# A helical minibinder against a bacterial heme NO-binding domain

The target, a bacterial heme NO-binding domain-containing protein: MKGIIFTEFLNFVSELYGEDTVDDMLEESALASGGAYTSVGSYPHEEFHSLCQALEHQTQTPVRRILHDFGIRLSVTFVQKYAAFFCRCSHYFDFIESIEDYIHKEVRKLYPDAELPSFKICERTTERLVVEYTSPRRLCALAEGLFEGTALYFDKKVLVQSETCRSEDKTVRFTIDLI

The starting design, a 73-residue minibinder: GNYDLKTFDGAFEAFMELAEKKLAEGDDDEKEKAARLLMIAFQIKMYYLFEADPEEEPELAEAMRKLIRRLEQ

Computed backbone of the complex, before any changes:
């Protein structure tokens, strides 16, 4: 996981809970990095999960809620930094569908040996989109937050629900309902 | 700008600069191609940020250099 995700998470915790909570979270986590992240660094996913567990203990907020709220926060950063991607579509569901059409063919040609995430549209109506996301890294609550937060760019409020069939199954089914 | 194409970040920024130029100055076919390749680059960026192991960076940077070459065609 890239250091920018960790620095964005520390900023998120500071904004929501204050600097004392950041310090307490870092002290409790006992990270190999010591919490000294750089934008160019790469760090184990286990450190990110350790930060989330420490924050849960410090705040009594479940990890699922922490990740969902961080996903919303991170979506604001992505919309600001990568506006060119989001402005290509006028409709939120068209934006999500555009992600699926090109990943399977083009990315596999460029990077054939990676276990790349897959993204499949299972259902679309005027008020509902159902997608299956397959990834070696399952961050379901973070993805829920990203879906909810990016919908706001398109002036849509959504209810996002996620399911998983089994713990060894890397596939998550997301149901996105316009509300 | 002056980008280090050996790194993912340098190759990604070089791609983005060229793609934005094609979107602004290209004909309809060039704009459509740039828009399509931009979505692919975004997917690789998300994989790089969240999913990729550190050992994958050279291959991801090469994928970005391949996208630059396709955009120059």
């Amino acid at each position: 996981m890239k250091g920018i995700i960790f620095t964005e998470f520390l900023n998120f915790v500071s904004e929501l809970y204050g600097e004392d909570t950041v310090d307490d979270m870092l002290e409790e986590s006992a990270l190999a990095s010591g919490g000294a992240y750089t934008s160019v660094g790469s760090y184990p996913h286990e450190e990110f999960h350790s930060l989330c567990q420490a924050l849960e203990h410090q705040t009594q907020t479940p990890v699922r809620r922490i990740l969902h709220d961080f996903g919303i926060r991170l979506s604001v950063t992505f919309v600001q930094k990568y506006a060119a991607f989001f402005c290509r579509c006028s409709h939120y569901f068209d934006f999500i569908e555009s992600i699926e059409d090109y990943i399977h063919k083009e990315v596999r040609k460029l990077y054939p040996d990676a276990e790349l995430p897959s993204f499949k549209i299972c259902e679309r109506t005027t008020e509902r989109l159902v997608v299956e996301y397959t990834s070696p890294r399952r961050l379901c609550a973070l993805a829920e937050g990203l879906f909810e937060g990016t919908a706001l760019y398109f002036d849509k409020k959504v209810l996002v629900q996620s399911e998983t069939c089994r713990s060894e199954d890397k596939t998550v089914r997301f149901t996105i309902d316009l509300i | 700008g002056n980008y280090d194409l050996k790194t993912f970040d340098g190759a990604f920024e070089a791609f983005m600069e060229l793609a934005e130029k094609k979107l602004a100055e290209g004909d309809d076919d060039e704009k459509e191609k740039a828009a399509r390749l931009l979505m692919i680059a975004f997917q690789i960026k998300m994989y790089y940020l969240f999913e990729a192991d550190p050992e994958e960076e050279p291959e991801l940077a090469e994928a970005m250099r391949k996208l630059i070459r396709r955009l120059e065609q």

The binder's second helix lies across a largely hydrophobic surface that includes target Phe78, Tyr82, Phe85, Ile99, Ile103 and Val107. Its far end reaches the target's N-terminus and the loop carrying Ser135 and Arg137. The first helix sits beside target Tyr82 and Phe85, and the third beside target Leu110 and Tyr111.

All structures and outcomes here are computed, and statements about binding describe predicted interface quality with no experiment behind them. Each variant is compared with the parent sequence, meaning the best design up to that point.

## The central helix and its flanks

The first change is proline in place of binder Gln43, which lies against target Ile99 and Ile103. Predicted affinity is higher, and this variant becomes the parent sequence. Pro43 rests on Ile103, and binder Met39 gains contact with target Arg88. Proline usually strains a helix, but a compact nonpolar ring may suit this greasy surface better than an amide does.

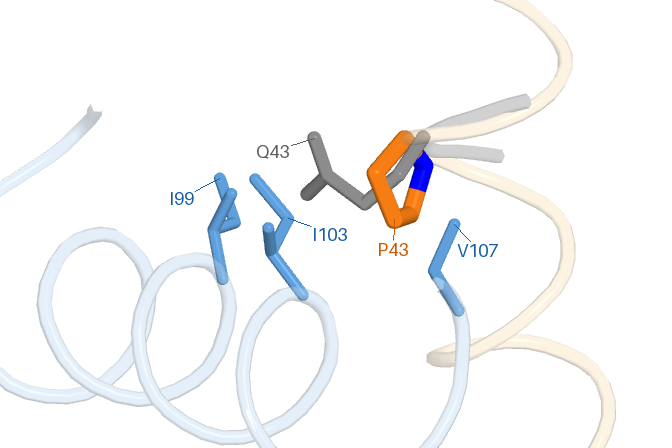
Proline in place of binder Gln43 near target Ile99, Ile103 and Val107, with the old side chain gray, the new one orange and the target's residues blue. These views use one predicted model apiece and draw its polar contacts as dashes; the text follows the consensus of the predictions, so the two can differ.

Next comes glutamate in place of binder Asp28, a second-helix residue with no lasting target contact. Computed binding is essentially unchanged, and the parent sequence stays. Glu28 finds no steady partner in this model either.

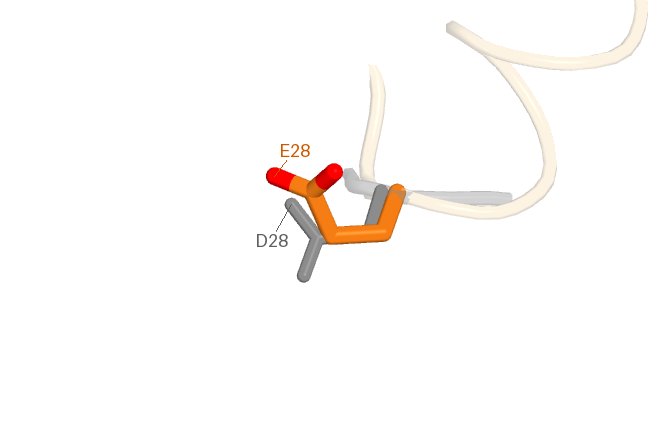
Glutamate in place of binder Asp28, with no target residue close enough to draw.

One variant puts leucine in place of binder Met16, tyrosine in place of Phe42, isoleucine in place of Tyr47 and lysine in place of Arg70. Met16 touches target Phe85, and Phe42 sits among target Phe85, Phe86, Phe95 and Ile99. Tyr47 covers target Leu116 and Pro117, while Arg70 grazes target Glu106. The modelled interface deteriorates, so the changes are dropped. Leu16 moves to target Tyr82, Ile47 keeps only Pro117, Lys70 brushes target Leu110, and Tyr42 keeps its neighbours. A hydroxyl in an oily cluster or thinner packing at 47 could be responsible, but the effects cannot be separated.

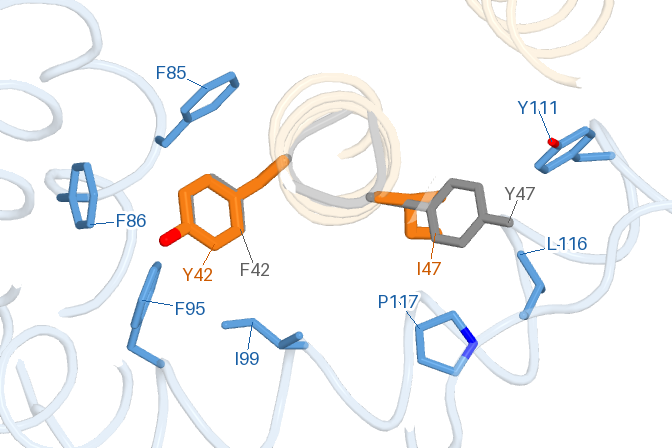
Tyrosine in place of binder Phe42 and isoleucine in place of Tyr47, with target Phe85, Phe86, Phe95, Ile99, Tyr111, Leu116 and Pro117.

Leucine in place of binder Phe12 is paired with arginine in place of Glu51. Phe12 leans on target Tyr82 and Phe85, and Glu51 hydrogen-bonds to target Tyr133 and Ser135 while lying against Arg137. This variant is predicted to bind far worse and is discarded. The binder shifts, Leu12 has no steady contact, and Arg51 makes only a backbone hydrogen bond with target Met1. Lost aromatic packing and a positive charge introduced near Arg137 are both plausible causes.

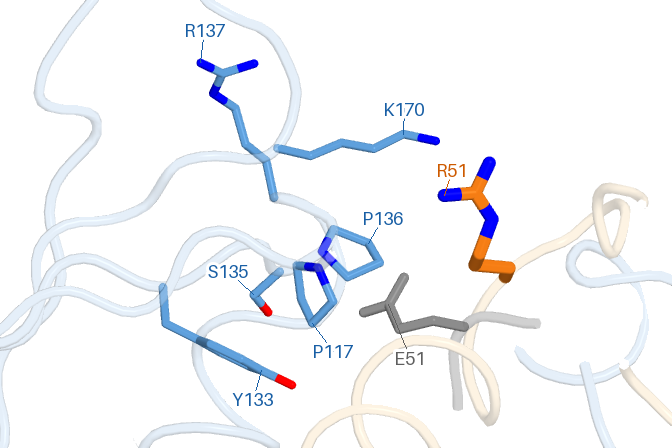
Arginine in place of binder Glu51, with target Pro117, Tyr133, Ser135, Pro136 and Arg137.

Aspartate in place of binder Glu56 shortens a third-helix side chain that hydrogen-bonds to target Tyr111. The variant ranks about level with the parent sequence, which is retained. Asp56 only skims Tyr111, suggesting that this hydrogen bond contributes little.

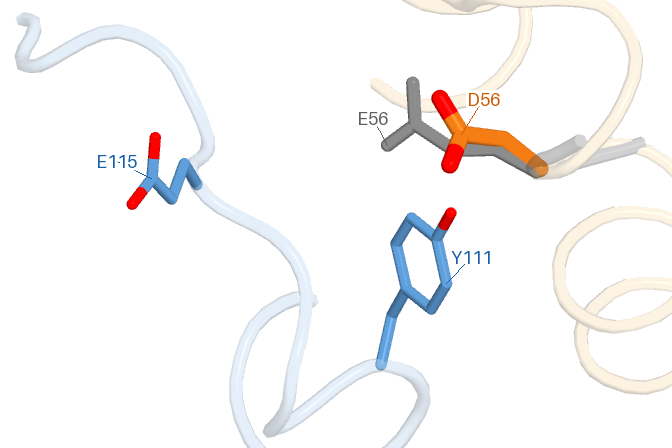
Aspartate in place of binder Glu56, with target Tyr111 and Glu115.

## The aromatic patch and the N-terminal pocket

The next variant has serine in place of binder Ala35, phenylalanine in place of Lys45, aspartate in place of Glu57 and glutamine in place of Glu72. Ala35 touches target Arg88, Lys45 lies on target Tyr82, Glu57 just reaches target Lys2, and Glu72 has no steady partner. Computed binding goes up, and all four changes enter the parent sequence. Ser35 hydrogen-bonds to Arg88, Phe45 spans target Tyr82 and Phe85, and Asp57 forms a salt bridge with Lys2, while Gln72 remains unengaged. Each new interaction is chemically sensible, though none can be credited individually.

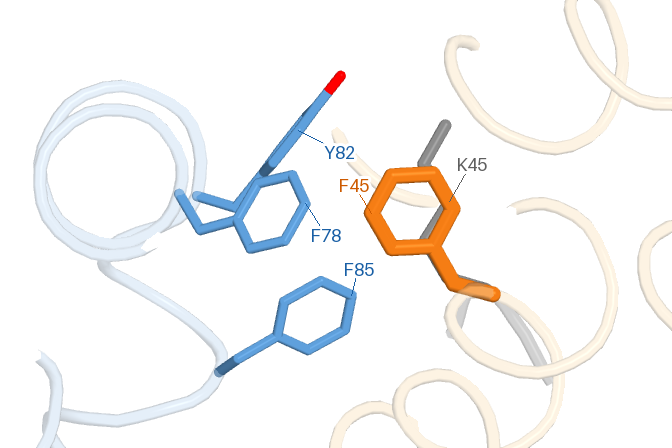
Phenylalanine in place of binder Lys45, with target Phe78, Tyr82 and Phe85.

Leucine in place of binder Phe42 comes with methionine in place of Pro43, tryptophan in place of Phe50 and alanine in place of Glu59. Phe42 fills the cluster around target Phe95, Pro43 meets target Ile103 and Val107, and Phe50 sits against target Ile5 and Leu74. Glu59 rests on target Tyr111, close to the like charge of Asp113. Predicted affinity is lower, and the parent sequence stands. Leu42 loses target Phe86 and Ile99, although Met43 picks up Ile99 and Trp50 extends to target Met1, Leu139 and Leu142. Ala59 stays on Tyr111. Binder Phe45 and Met46 also lose aromatic partners, so the bulkier residues may gain their reach at the expense of the central fit.

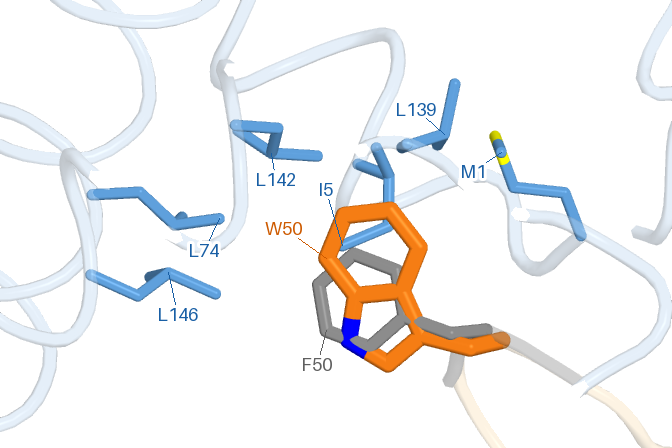
Tryptophan in place of binder Phe50, with target Met1, Ile5, Leu74, Leu139, Leu142 and Leu146.

Another variant carries tyrosine in place of binder Glu13, isoleucine in place of Leu49, glutamine in place of Phe50 and phenylalanine in place of Ala63. Glu13 hydrogen-bonds to target Tyr82. Leu49 touches target Lys2, Ile5 and Phe78 and makes a backbone hydrogen bond with Lys2. Phe50 occupies the pocket at target Ile5 and Leu74, and Ala63 grazes target Leu110. Computed binding goes down sharply, and nothing is kept. Tyr13 loses its hydrogen bond, Ile49 loses both the backbone bond and Ile5, and Gln50 makes only glancing contacts. Phe63 does cover target Val107, Leu110 and Tyr111, which apparently cannot offset the losses. A polar amide at the hydrophobic pocket is a likely contributor.

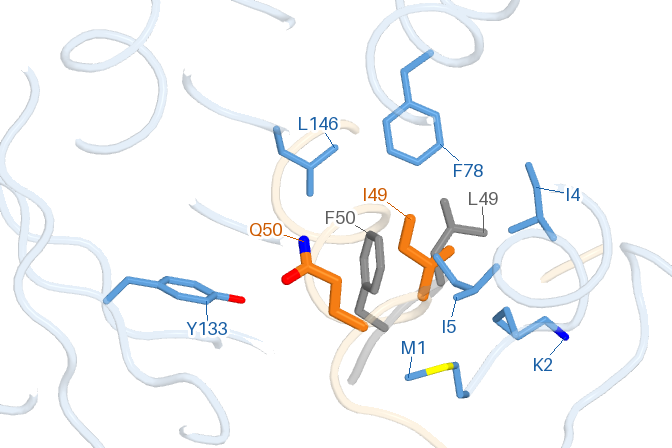
Isoleucine in place of binder Leu49 and glutamine in place of Phe50, with target Met1, Lys2, Ile4, Ile5, Phe78, Tyr133 and Leu146.

Methionine in place of binder Leu38 accompanies valine in place of Leu60. Leu38 lies on target Ala84 and Phe85, and Leu60 on target Tyr111. The variant ranks lower and is set aside. Both new residues keep the same partners, so the contacts offer little explanation. Methionine's flexibility or valine's weaker helix preference might play a part.

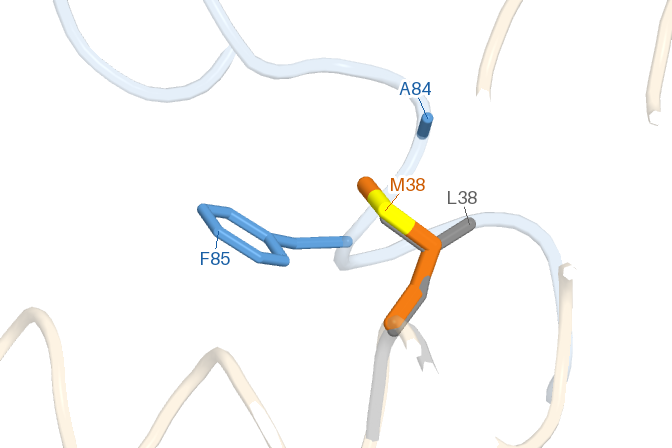
Methionine in place of binder Leu38, with target Ala84 and Phe85.

Tyrosine in place of binder Ala41 is combined with phenylalanine in place of Asp57, glutamate in place of Leu60 and phenylalanine in place of Arg70. Ala41 brushes target Phe85 and Leu60 rests on target Tyr111, while Asp57 and Arg70 form salt bridges with target Lys2 and Glu106, respectively. This combination is predicted to bind far worse and is not adopted. The model cannot place the binder reliably, so no new contacts can be read. Removing the charge pairs, charging a packing position and crowding position 41 could each contribute.

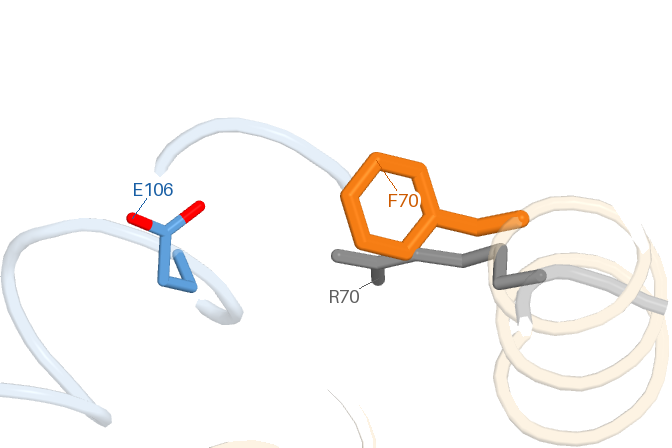
Phenylalanine in place of binder Arg70, with target Glu106.

## The Arg137 loop

Tryptophan in place of binder Glu51 replaces a side chain that hydrogen-bonds to target Tyr133 and Ser135 and touches Pro117 and Arg137. Predicted affinity holds about steady, and the parent sequence keeps its glutamate. Trp51 lies on target Pro136 without those hydrogen bonds, so nonpolar packing may be able to stand in for them.

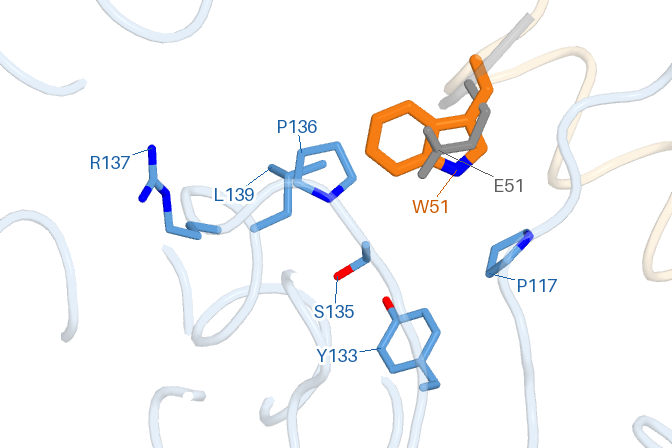
Tryptophan in place of binder Glu51, with target Pro117, Tyr133, Ser135, Pro136, Arg137 and Leu139.

Tyrosine in place of the same Glu51 is tried with lysine in place of binder Phe45, giving up the ring that spans target Tyr82 and Phe85. The modelled interface is about as good as before, and neither change is carried forward. Tyr51 packs along target Pro117 and Ser135 to Arg137 and hydrogen-bonds to Tyr133, while Lys45 touches only Tyr82. Either Phe45 matters little or Tyr51 makes up for its loss.

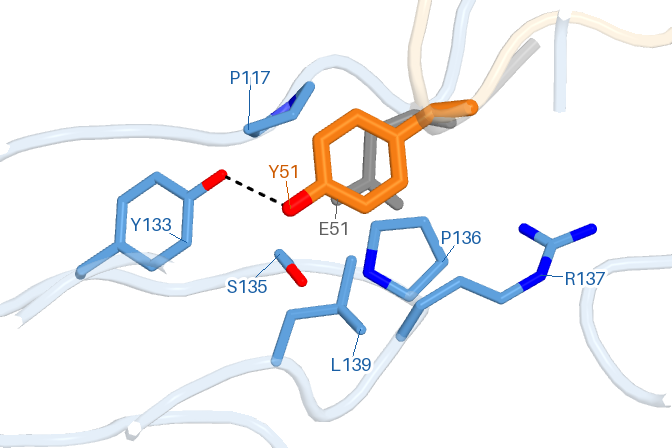
Tyrosine in place of binder Glu51, with target Pro117, Tyr133, Ser135, Pro136, Arg137 and Leu139.

## The rim at Arg88

Glutamate in place of binder Asp28 returns, now with glutamate in place of Pro58. Neither old residue has a steady target contact. The modelled interface improves, and this variant becomes the parent sequence. Glu28 now forms a salt bridge with target Arg88, which binder Leu23 also touches, while Glu58 has no steady partner. The bridge is an appealing explanation, but Glu28 alone made no difference in an earlier parent sequence. The intervening changes, or removing proline from the third helix, may matter too.

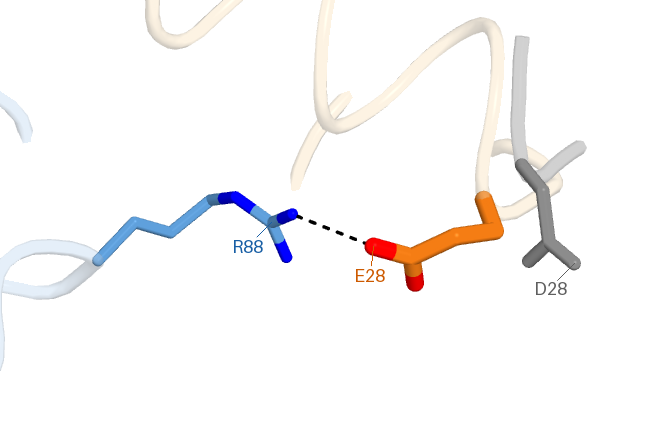
Glutamate in place of binder Asp28, with target Arg88.

Isoleucine in place of binder Phe12 comes with glutamate in place of Leu23. Phe12 lies against target Tyr82 and Phe85, and Leu23 against target Ala84 and Arg88. The variant ranks far lower, leaving the parent sequence as it is. Glu23 gains a salt bridge with Arg88 but leaves Ala84, Ile12 scarcely reaches Phe85, and binder Glu13 loses its hydrogen bond to Tyr82. Both variants with an aliphatic residue at 12 fare much worse, which suggests the ring matters, although each includes another change.

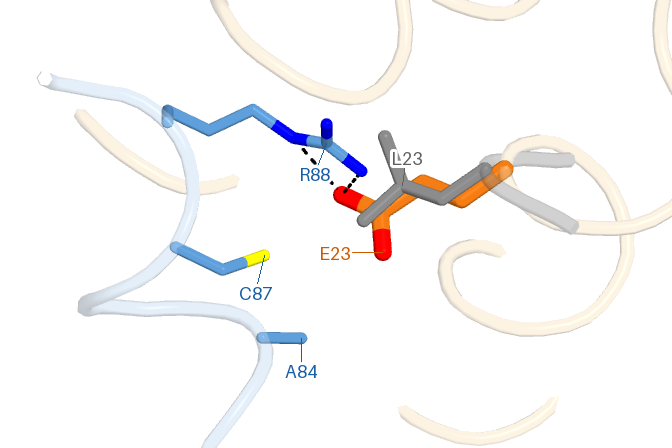
Glutamate in place of binder Leu23, with target Ala84, Cys87 and Arg88.

## Around Tyr111

Isoleucine in place of binder Glu59 removes a charge that sits on target Tyr111 and near target Asp113. Computed binding hardly moves, so Glu59 stays. Ile59 keeps the Tyr111 contact, while binder Glu51 loses its salt bridge with target Arg137.

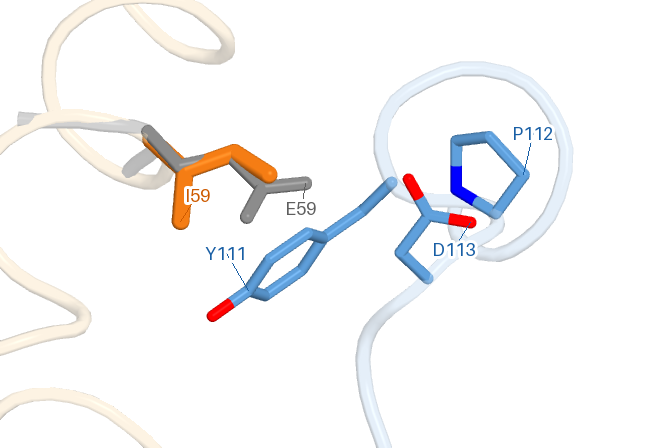
Isoleucine in place of binder Glu59, with target Tyr111, Pro112 and Asp113.

Leucine in place of Glu59 offers a different nonpolar shape at the same spot on target Tyr111. It too is predicted to bind about as well as the parent sequence and is not taken up. Leu59 also rests on Tyr111. Together these results imply that repulsion from target Asp113 costs little.

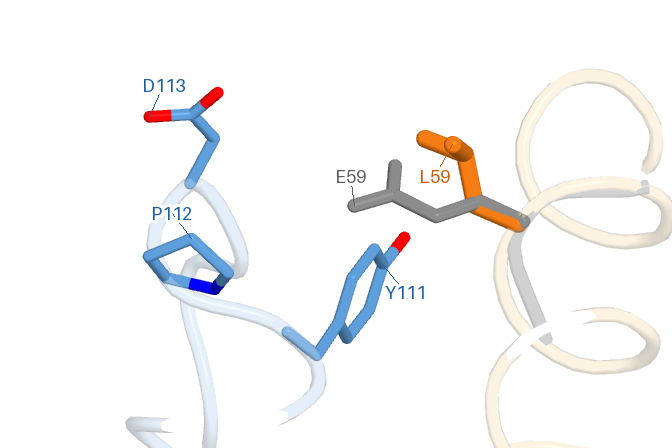
Leucine in place of binder Glu59, with target Tyr111, Pro112 and Asp113.

That leucine in place of Glu59 is then joined by arginine in place of binder Tyr47, tyrosine in place of Phe50 and tryptophan in place of Glu51. Tyr47 covers target Tyr111, Leu116 and Pro117. Phe50 touches target Ile5 and Leu74, with a backbone hydrogen bond to target His45, and Glu51 engages target Tyr133, Ser135 and Arg137. Predicted affinity is much lower, and the variant is dropped. Arg47 trades its packing for a hydrogen bond to the backbone of target Glu115. Tyr50 leaves Ile5 and Leu74 for target Leu142 and a backbone hydrogen bond with Arg137. Trp51 lies on target Pro136 and Arg137, and Leu59 on Tyr111. Since those last two changes were each neutral alone, suspicion falls on positions 47 and 50.

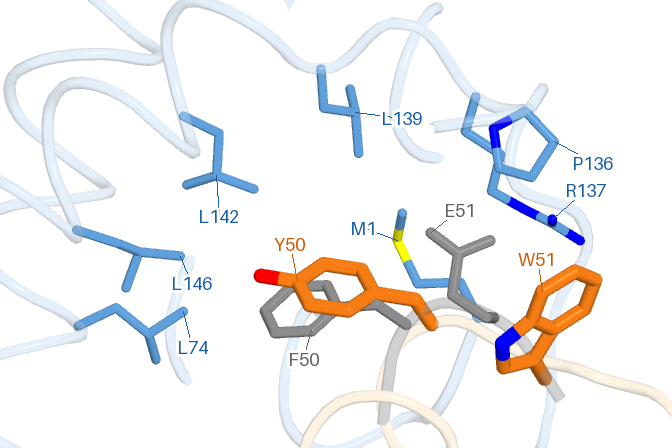
Tyrosine in place of binder Phe50 and tryptophan in place of Glu51, with target Met1, Leu74, Pro136, Arg137, Leu139, Leu142 and Leu146.

## The whole interface

The best design overall is the variant that introduced Glu28 and Glu58: GNYDLKTFDGAFEAFMELAEKKLAEGDEDEKEKASRLLMIAFPIFMYYLFEADPEEDEELAEAMRKLIRRLQQ

It also carries Ser35, Pro43, Phe45, Asp57 and Gln72. It is predicted to bind far better than the starting design, and its interface is modelled with confidence.

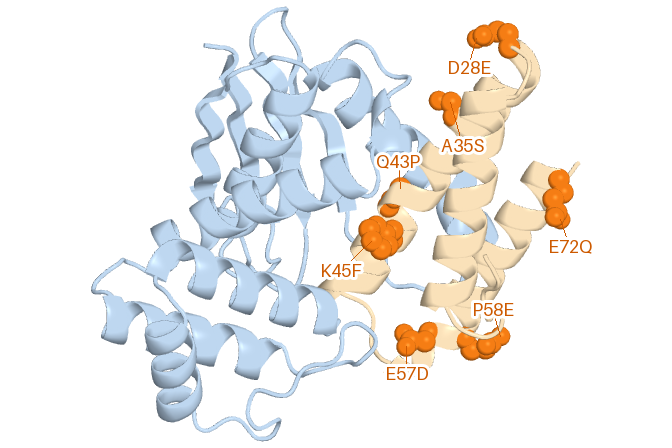
The final complex, with the target pale blue, the binder pale orange and the side chains that differ from the start as orange spheres.

The predictions favor a hydrophobic face with aromatic anchors: binder Phe12 on target Tyr82 and Phe85, Phe42 among target Phe85, Phe86, Phe95 and Ile99, Tyr47 over target Tyr111, Leu116 and Pro117, and Phe50 against target Ile5 and Leu74. Most evidence for these comes from combined changes. Binder position 43 has the clearest individual result, with proline preferred to glutamine beside target Ile103. Leucines at binder positions 23, 38, 49 and 60 fill out the face.

At the edges, the favored design pairs binder Glu28 with target Arg88, Asp57 with target Lys2, and Arg70 with target Glu106. Binder position 51 accepts glutamate or an aromatic ring, position 56 either acid, and position 59 glutamate, isoleucine or leucine. The predictions argue against shrinking the aromatic anchors, making position 50 bulkier or more polar, placing a positive charge at 47 or 51, and giving up nonpolar packing to gain a salt bridge.